# Designing a minibinder against a plasmid stabilization protein

The target was a plasmid stabilization system protein from Hyphomicrobiales. Its site was mostly helical, with a short stretch of strand at one edge, and mixed nonpolar side chains with several arginines.

Target sequence: MRTLRYTPRSVAQIDRALAYVAAESPRGASNIRARVLTILTMLRERPAAGRPTSRALVRRVVVTPYPYVLDYRVTATEIVVLRFRPAARRPPN

Starting minibinder, 92 residues: SESEKIEKEIYNILLKAYKEAGKPVNEKSKKRAKIMAEAIMRRAKFRKGNPASIKVLVEFYQLYIKHGGPDDPEEFKRANEESEEEDRRERR

Computed backbone of the complex, before any changes:
């Protein structure tokens, strides 16, 4: 089973996202943190679950039901979290 | 000051997390923990944070210390600064 690793950039991005939400809802931020861990645990078992991106070996999942996307790379031994960014649930007009 | 006391407490919690994870407590891990504590305090001030907000961030960094690989402290600091700049541009 692949191990989980975070890049420094992804850690900083998750930190800022959690801080943004926690300013109004600490419980909401805790829920997002828990959801991220659930998704990453699933990706260790189903590494191809995310949709492909233009970068080789890099895939993207939506952190449903929250408006965030997570980019990750799959190696032989690891799931590497590369990016964590806000996403609109719908494109703005 | 009050914020300096809180920041020092966070720093010590994060150093303890390195010890509990069986990871070295050396100059690099001390520098990383200091950068993390500073980032938490900046974000709490910037986002009008409260004690529960700080707790959420501290708990995330404890998980990162447990599961993340050791990173160069300067690379980690730069990544934090880039993330804050990106966030400001996107949320403006």
């Amino acid at each position: 089973m692949r191990t989980l690793r975070y890049t420094p950039r992804s850690v900083a991005q998750i930190d800022r996202a959690l801080a943004y939400v926690a300013a109004e809802s600490p419980r909401g931020a805790s829920n997002i943190r828990a959801r991220v861990l659930t998704i990453l645990t699933m990706l260790r078992e189903r590494p191809a679950a995310g949709r492909p991106t233009s970068r080789a070996l890099v895939r993207r999942v939506v952190v449903t039901p929250y408006p965030y996307v997570l980019d990750y790379r799959v190696t032989a031994t690891e799931i590497v979290v590369l990016r964590f960014r806000p996403a609109a649930r719908r494109p703005p007009n | 000051s009050e914020s300096e006391k809180i920041e020092k407490e966070i720093y010590n919690i994060l150093l303890k997390a390195y010890k509990e994870a069986g990871k070295p407590v050396n100059e690099k891990s001390k520098k990383r923990a200091k950068i993390m504590a500073e980032a938490i305090m900046r974000r709490a001030k910037f986002r009008k944070g409260n004690p529960a907000s700080i707790k959420v961030l501290v708990e995330f960094y404890q998980l990162y210390i447990k599961h993340g690989g050791p990173d160069d402290p300067e690379e980690f600091k730069r990544a934090n600064e880039e993330s804050e700049e990106e966030d400001r541009r996107e949320r403006r």

Every structure and outcome here was computed, and none was tested experimentally. Each step edited the working design, meaning the best binder so far, and was compared with it.

## Step 1: Leucine in place of Phe76

For this binder, leucine in place of Phe76 was predicted to help binding greatly. In helix 4, the phenylalanine had rested against target Pro8 and Val11, while leucine met only Pro8. Binder Phe60 gained contact with target Tyr6 and Arg33, and binder Arg43 gained a hydrogen bond to the backbone of target Ala12. The smaller side chain may have let the binder settle more closely. The edit was carried forward.

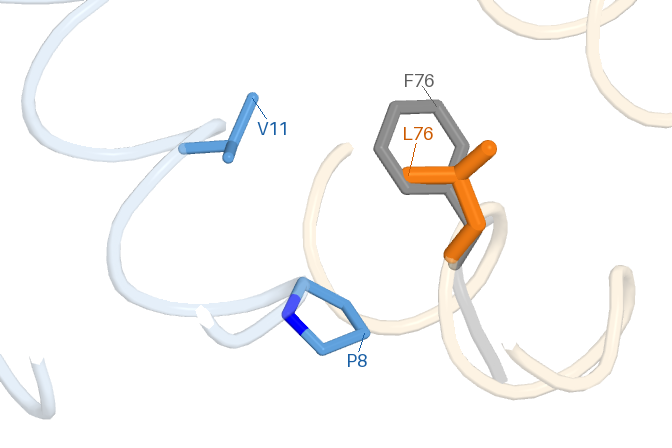
Leucine (orange) in place of Phe76 (gray), with target Pro8 and Val11 in blue. The close-ups each come from a single predicted structure, whose polar contacts are dashed; the text goes by what most predictions agree on, which may be fewer bonds.

## Step 2: Glutamine in place of Glu59

Our calculations indicated that glutamine in place of Glu59 disfavored complex formation. This helix 3 glutamate had formed a salt bridge with target Arg33. Glutamine still hydrogen-bonded to that arginine, which suggested that the charge itself mattered.

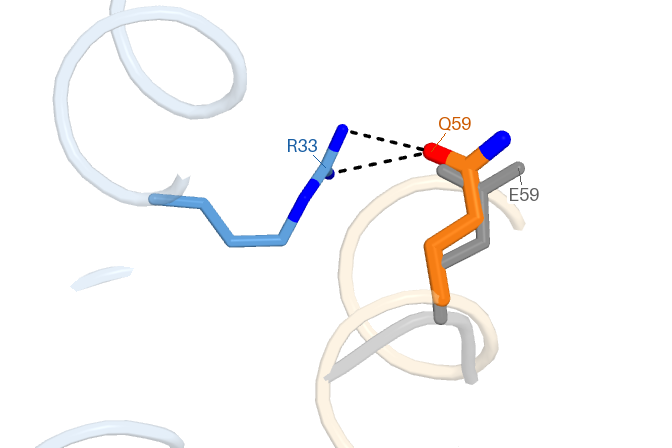
Glutamine in place of Glu59, beside target Arg33.

## Step 3: Phenylalanine in place of His67

According to the prediction, phenylalanine in place of His67 made the binder worse at holding the target. From its loop, histidine had lain against Leu4 and Tyr6 of the target strand. Phenylalanine kept target Leu4 but exchanged Tyr6 for Leu37, apparently a poor trade.

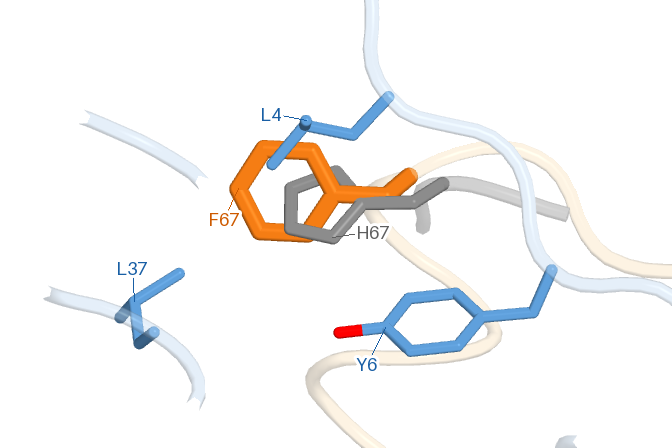
Phenylalanine in place of His67, with target Leu4, Tyr6 and Leu37.

## Step 4: Arginine in place of Glu90

For the binder carrying arginine in place of Glu90, the modelled association was strongly disfavored relative to the working design. A salt bridge from helix 4 to target Arg16 gave way to a positive charge near target Arg16 and Arg89, probably turning attraction into repulsion.

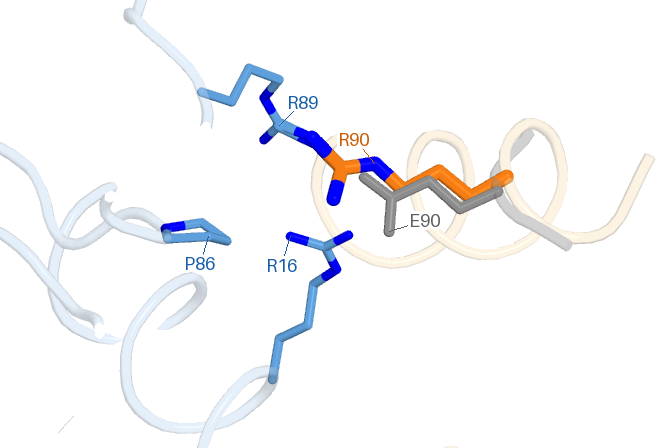
Arginine in place of Glu90, with target Arg16, Pro86 and Arg89.

## Step 5: Histidine in place of Tyr64

Histidine in place of Tyr64 was predicted to hinder binding severely. The helix 3 tyrosine had covered target Tyr6 and Val11, whereas the smaller, more polar ring only grazed Tyr6. Binder Arg43 and Val56 also lost hydrogen bonds to the target, suggesting a wider loosening.

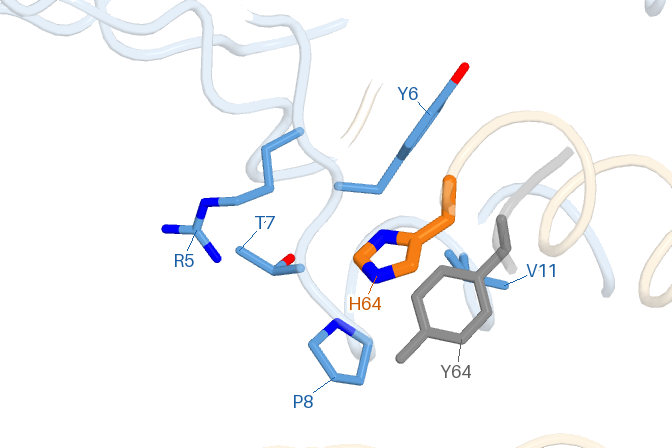
Histidine in place of Tyr64, with target Tyr6, Pro8 and Val11.

## Step 6: Threonine in place of His67

The calculations indicated that threonine in place of His67 disfavored the complex. This short side chain hardly reached target Leu4, Arg5 and Tyr6. Both replacements at this loop position had weakened the contact with target Tyr6, a plausible reason for histidine's advantage.

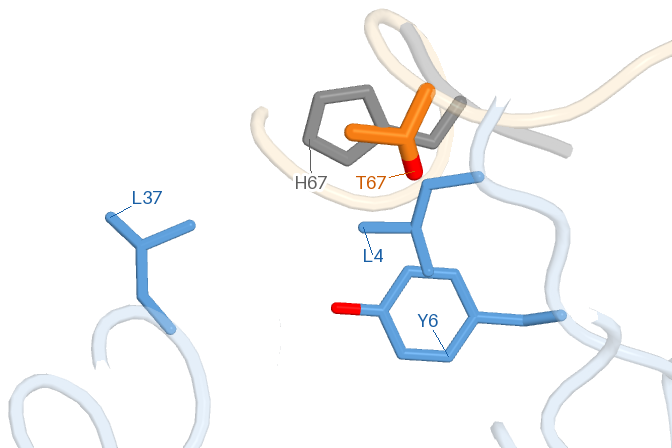
Threonine in place of His67, with target Leu4, Tyr6 and Leu37.

## Step 7: Tyrosine in place of Arg43

In the prediction, tyrosine in place of Arg43 made the binder far worse at holding the target. From helix 2, arginine had formed a salt bridge with target Asp15, hydrogen-bonded to the target backbone at Ala12, and lain along target Arg16 and Ala19. The variant could not be placed reliably, so its contacts were unknown.

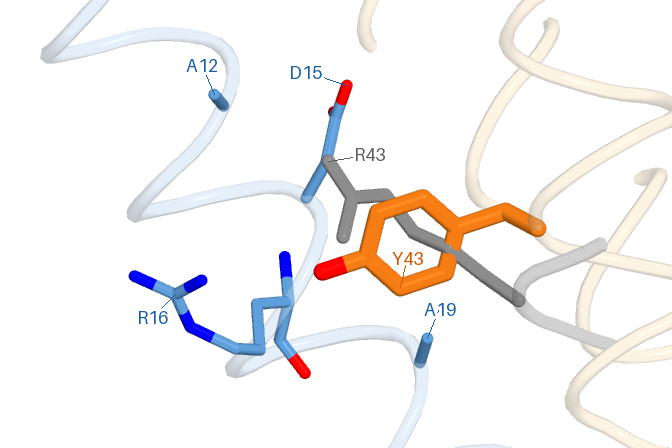
Tyrosine in place of Arg43, with target Ala12, Asp15, Arg16 and Ala19.

## Step 8: Arginine in place of Tyr64

With arginine in place of Tyr64, the computed association was much less favorable than for the working design. Arginine still reached target Tyr6 and Val11, but binder Phe60 lost target Tyr6, and binder Val56 and Leu63 lost contacts with target Arg33. Together with the histidine result, this suggested that a large aromatic ring best supported the surrounding interface.

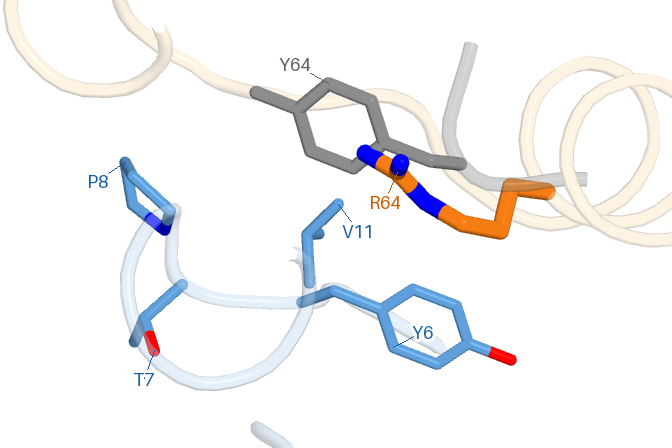
Arginine in place of Tyr64, with target Tyr6, Pro8 and Val11.

## Step 9: Leucine in place of Arg43

For this binder, leucine in place of Arg43 was expected to hinder binding greatly. As with tyrosine, no dependable arrangement of the complex emerged. Neither replacement could offer target Asp15 a positive charge, which may explain both results.

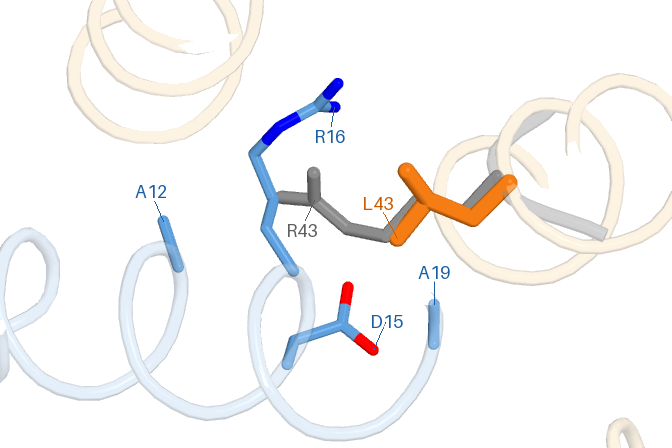
Leucine in place of Arg43, with target Ala12, Asp15, Arg16 and Ala19.

## Step 10: Alanine in place of Lys55

Our calculations indicated that alanine in place of Lys55 disfavored complex formation. Either residue at this helix 3 position only brushed target Arg33. Binder His67 lost its contact with target Tyr6, but the local contacts did not explain the result.

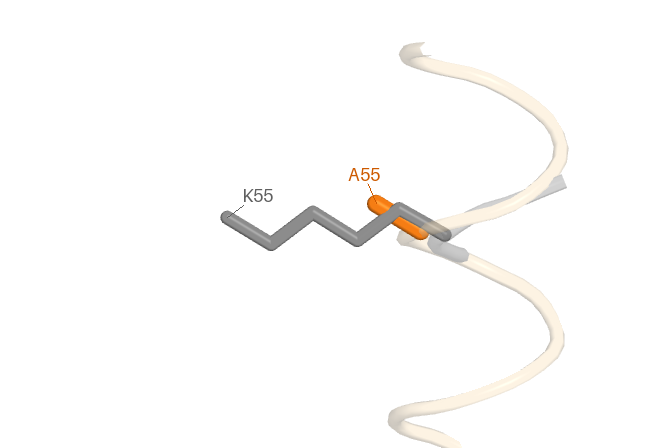
Alanine in place of Lys55, with no target residue near enough to draw.

## Step 11: Valine in place of Glu90

According to the prediction, valine in place of Glu90 left the binder worse at holding the target. The salt bridge to target Arg16 disappeared, as did the hydrogen bond from binder Ser83 to target Ala12. Valine cost less than arginine had, consistent with losing an attraction without adding a repulsion.

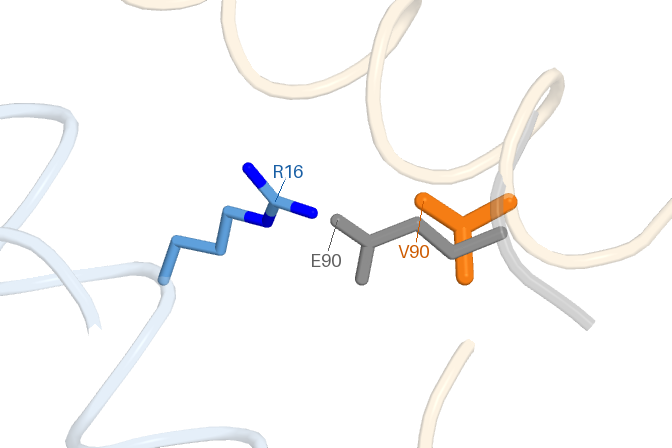
Valine in place of Glu90, beside target Arg16.

## Step 12: Aspartate in place of Pro70

For the binder carrying aspartate in place of Pro70, the modelled association was favored over the working design. The loop proline had made no lasting target contact. Aspartate only skimmed target Arg5, but neighboring binder Asp71 gained a salt bridge to it. Extra negative charge or a freer loop could have been responsible. Asp70 joined Leu76 in the working design.

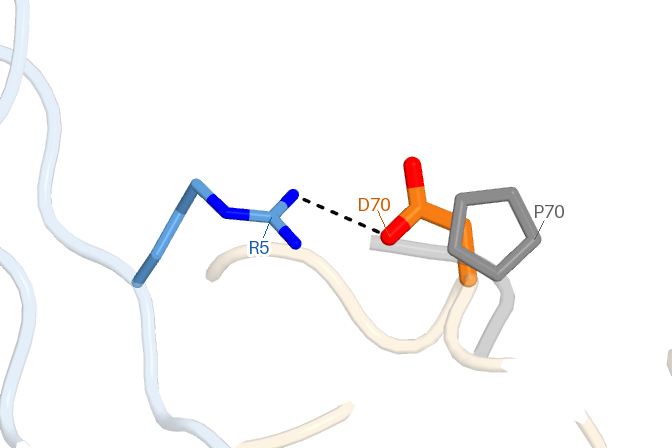
Aspartate in place of Pro70, beside target Arg5.

## Step 13: Leucine in place of Phe60

Leucine in place of Phe60 was predicted to hinder binding. The helix 3 ring had spanned target Tyr6, Val11, Ile14, Leu18 and Arg33, and leucine retained only Tyr6 and Ile14. The binder shifted, and its Arg47 replaced Arg43 in the salt bridge with target Asp15. Leucine seemed too small for this largely nonpolar patch.

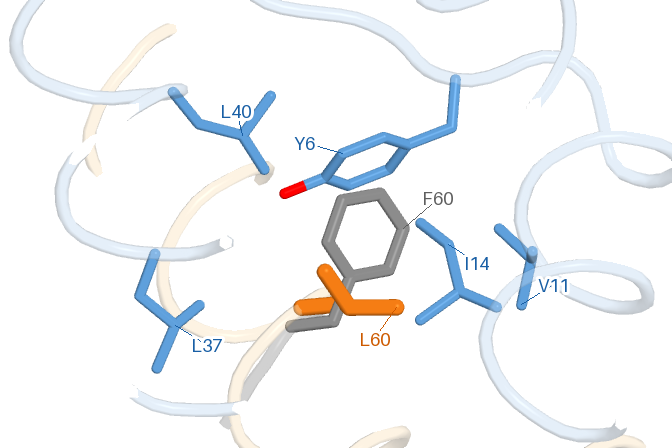
Leucine in place of Phe60, with the old binder laid onto the new pose near target Tyr6, Val11 and Ile14.

## Step 14: Tyrosine in place of Phe60

The calculations indicated that tyrosine in place of Phe60 disfavored the complex. Tyrosine hydrogen-bonded to target Tyr6 but lost target Val11. Despite some gains nearby, binder Val56 lost contact with target Pro26 and Ser30 and its hydrogen bond to target Arg33. Accommodating the hydroxyl may have disturbed the seating of helix 3.

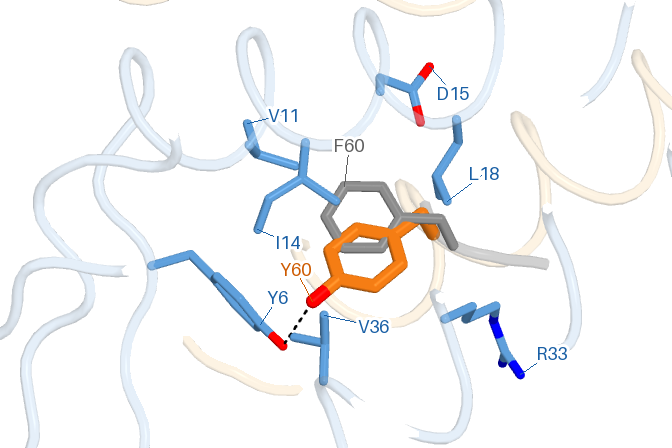
Tyrosine in place of Phe60, with target Tyr6, Val11, Ile14, Leu18 and Arg33.

## Step 15: Leucine in place of Gly49

In the prediction, leucine in place of Gly49 made the binder better at holding the target. The loop glycine had offered no consistent contact, while leucine lay across target Ala19, Ala22 and Ala23. Covering these small nonpolar side chains probably extended the hydrophobic interface. The edit was carried forward.

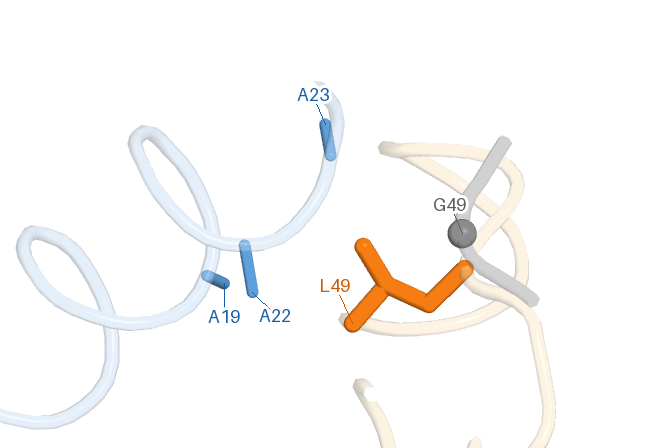
Leucine in place of Gly49, with target Ala19, Ala22 and Ala23.

## Step 16: Methionine in place of Leu76

With methionine in place of Leu76, the computed association was on par with the working design. Methionine touched target Pro8 more lightly at no evident cost, so avoiding the bulky ring perhaps mattered more than this contact. Leucine was retained.

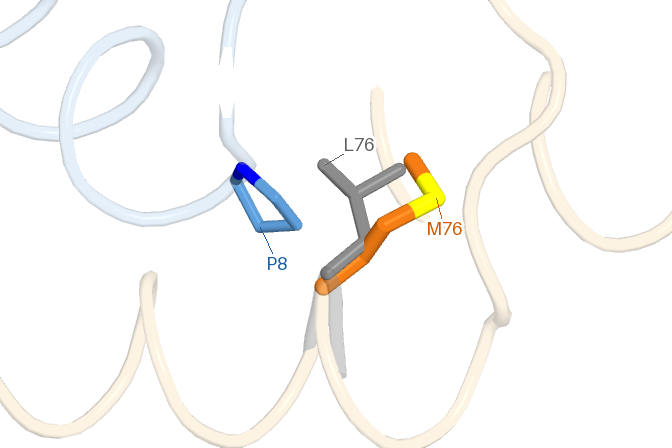
Methionine in place of Leu76, beside target Pro8.

## Step 17: Isoleucine in place of Leu49

For this binder, isoleucine in place of Leu49 was predicted to hinder binding. It kept target Ala19 and Ala22 but missed Ala23, and binder Ala52 and Ser53 lost their packing against target Pro26 and Ala22, respectively. Branching nearer the backbone apparently fitted this patch less well.

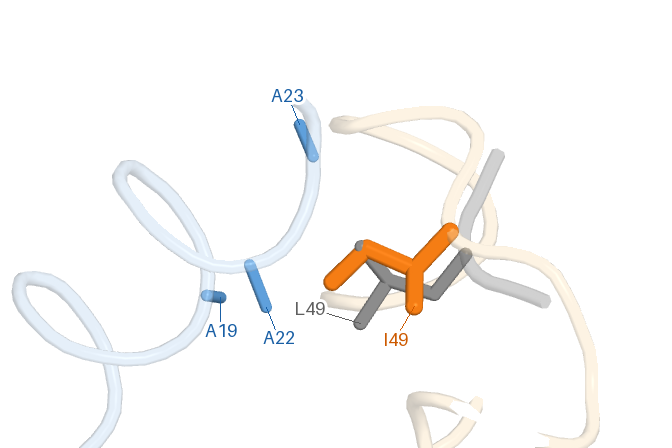
Isoleucine in place of Leu49, with target Ala19, Ala22 and Ala23.

## The final design and the target's preferences

The best design carried leucine in place of Gly49, aspartate in place of Pro70 and leucine in place of Phe76. It was predicted to bind far better than the start. In its modelled complex, binder Asp70 itself made the salt bridge to target Arg5.

Final sequence: SESEKIEKEIYNILLKAYKEAGKPVNEKSKKRAKIMAEAIMRRAKFRKLNPASIKVLVEFYQLYIKHGGDDDPEELKRANEESEEEDRRERR

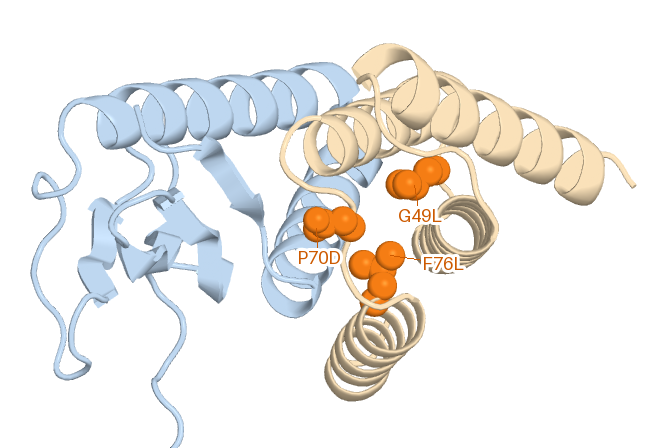
The final complex, with the target pale blue, the binder pale orange and the side chains that differ from the start as orange spheres.

The predictions favored an aromatic center on the binder: phenylalanine at 60 against the target's nonpolar patch, tyrosine at 64 over target Val11, and histidine at 67 along the target strand. On the flanks, they favored leucine at 49 over the target's alanines, and leucine or methionine at 76 near target Pro8.

They also favored complementary charges, with binder Arg43 facing target Asp15, and acidic residues at binder positions 59, 70 and 90 facing target Arg33, Arg5 and Arg16, respectively. Lysine was preferred to alanine at 55 for unclear reasons. The edits most worth avoiding, by their predicted cost, were replacing binder Arg43 or Tyr64, putting a positive charge at 90, and returning phenylalanine to 76.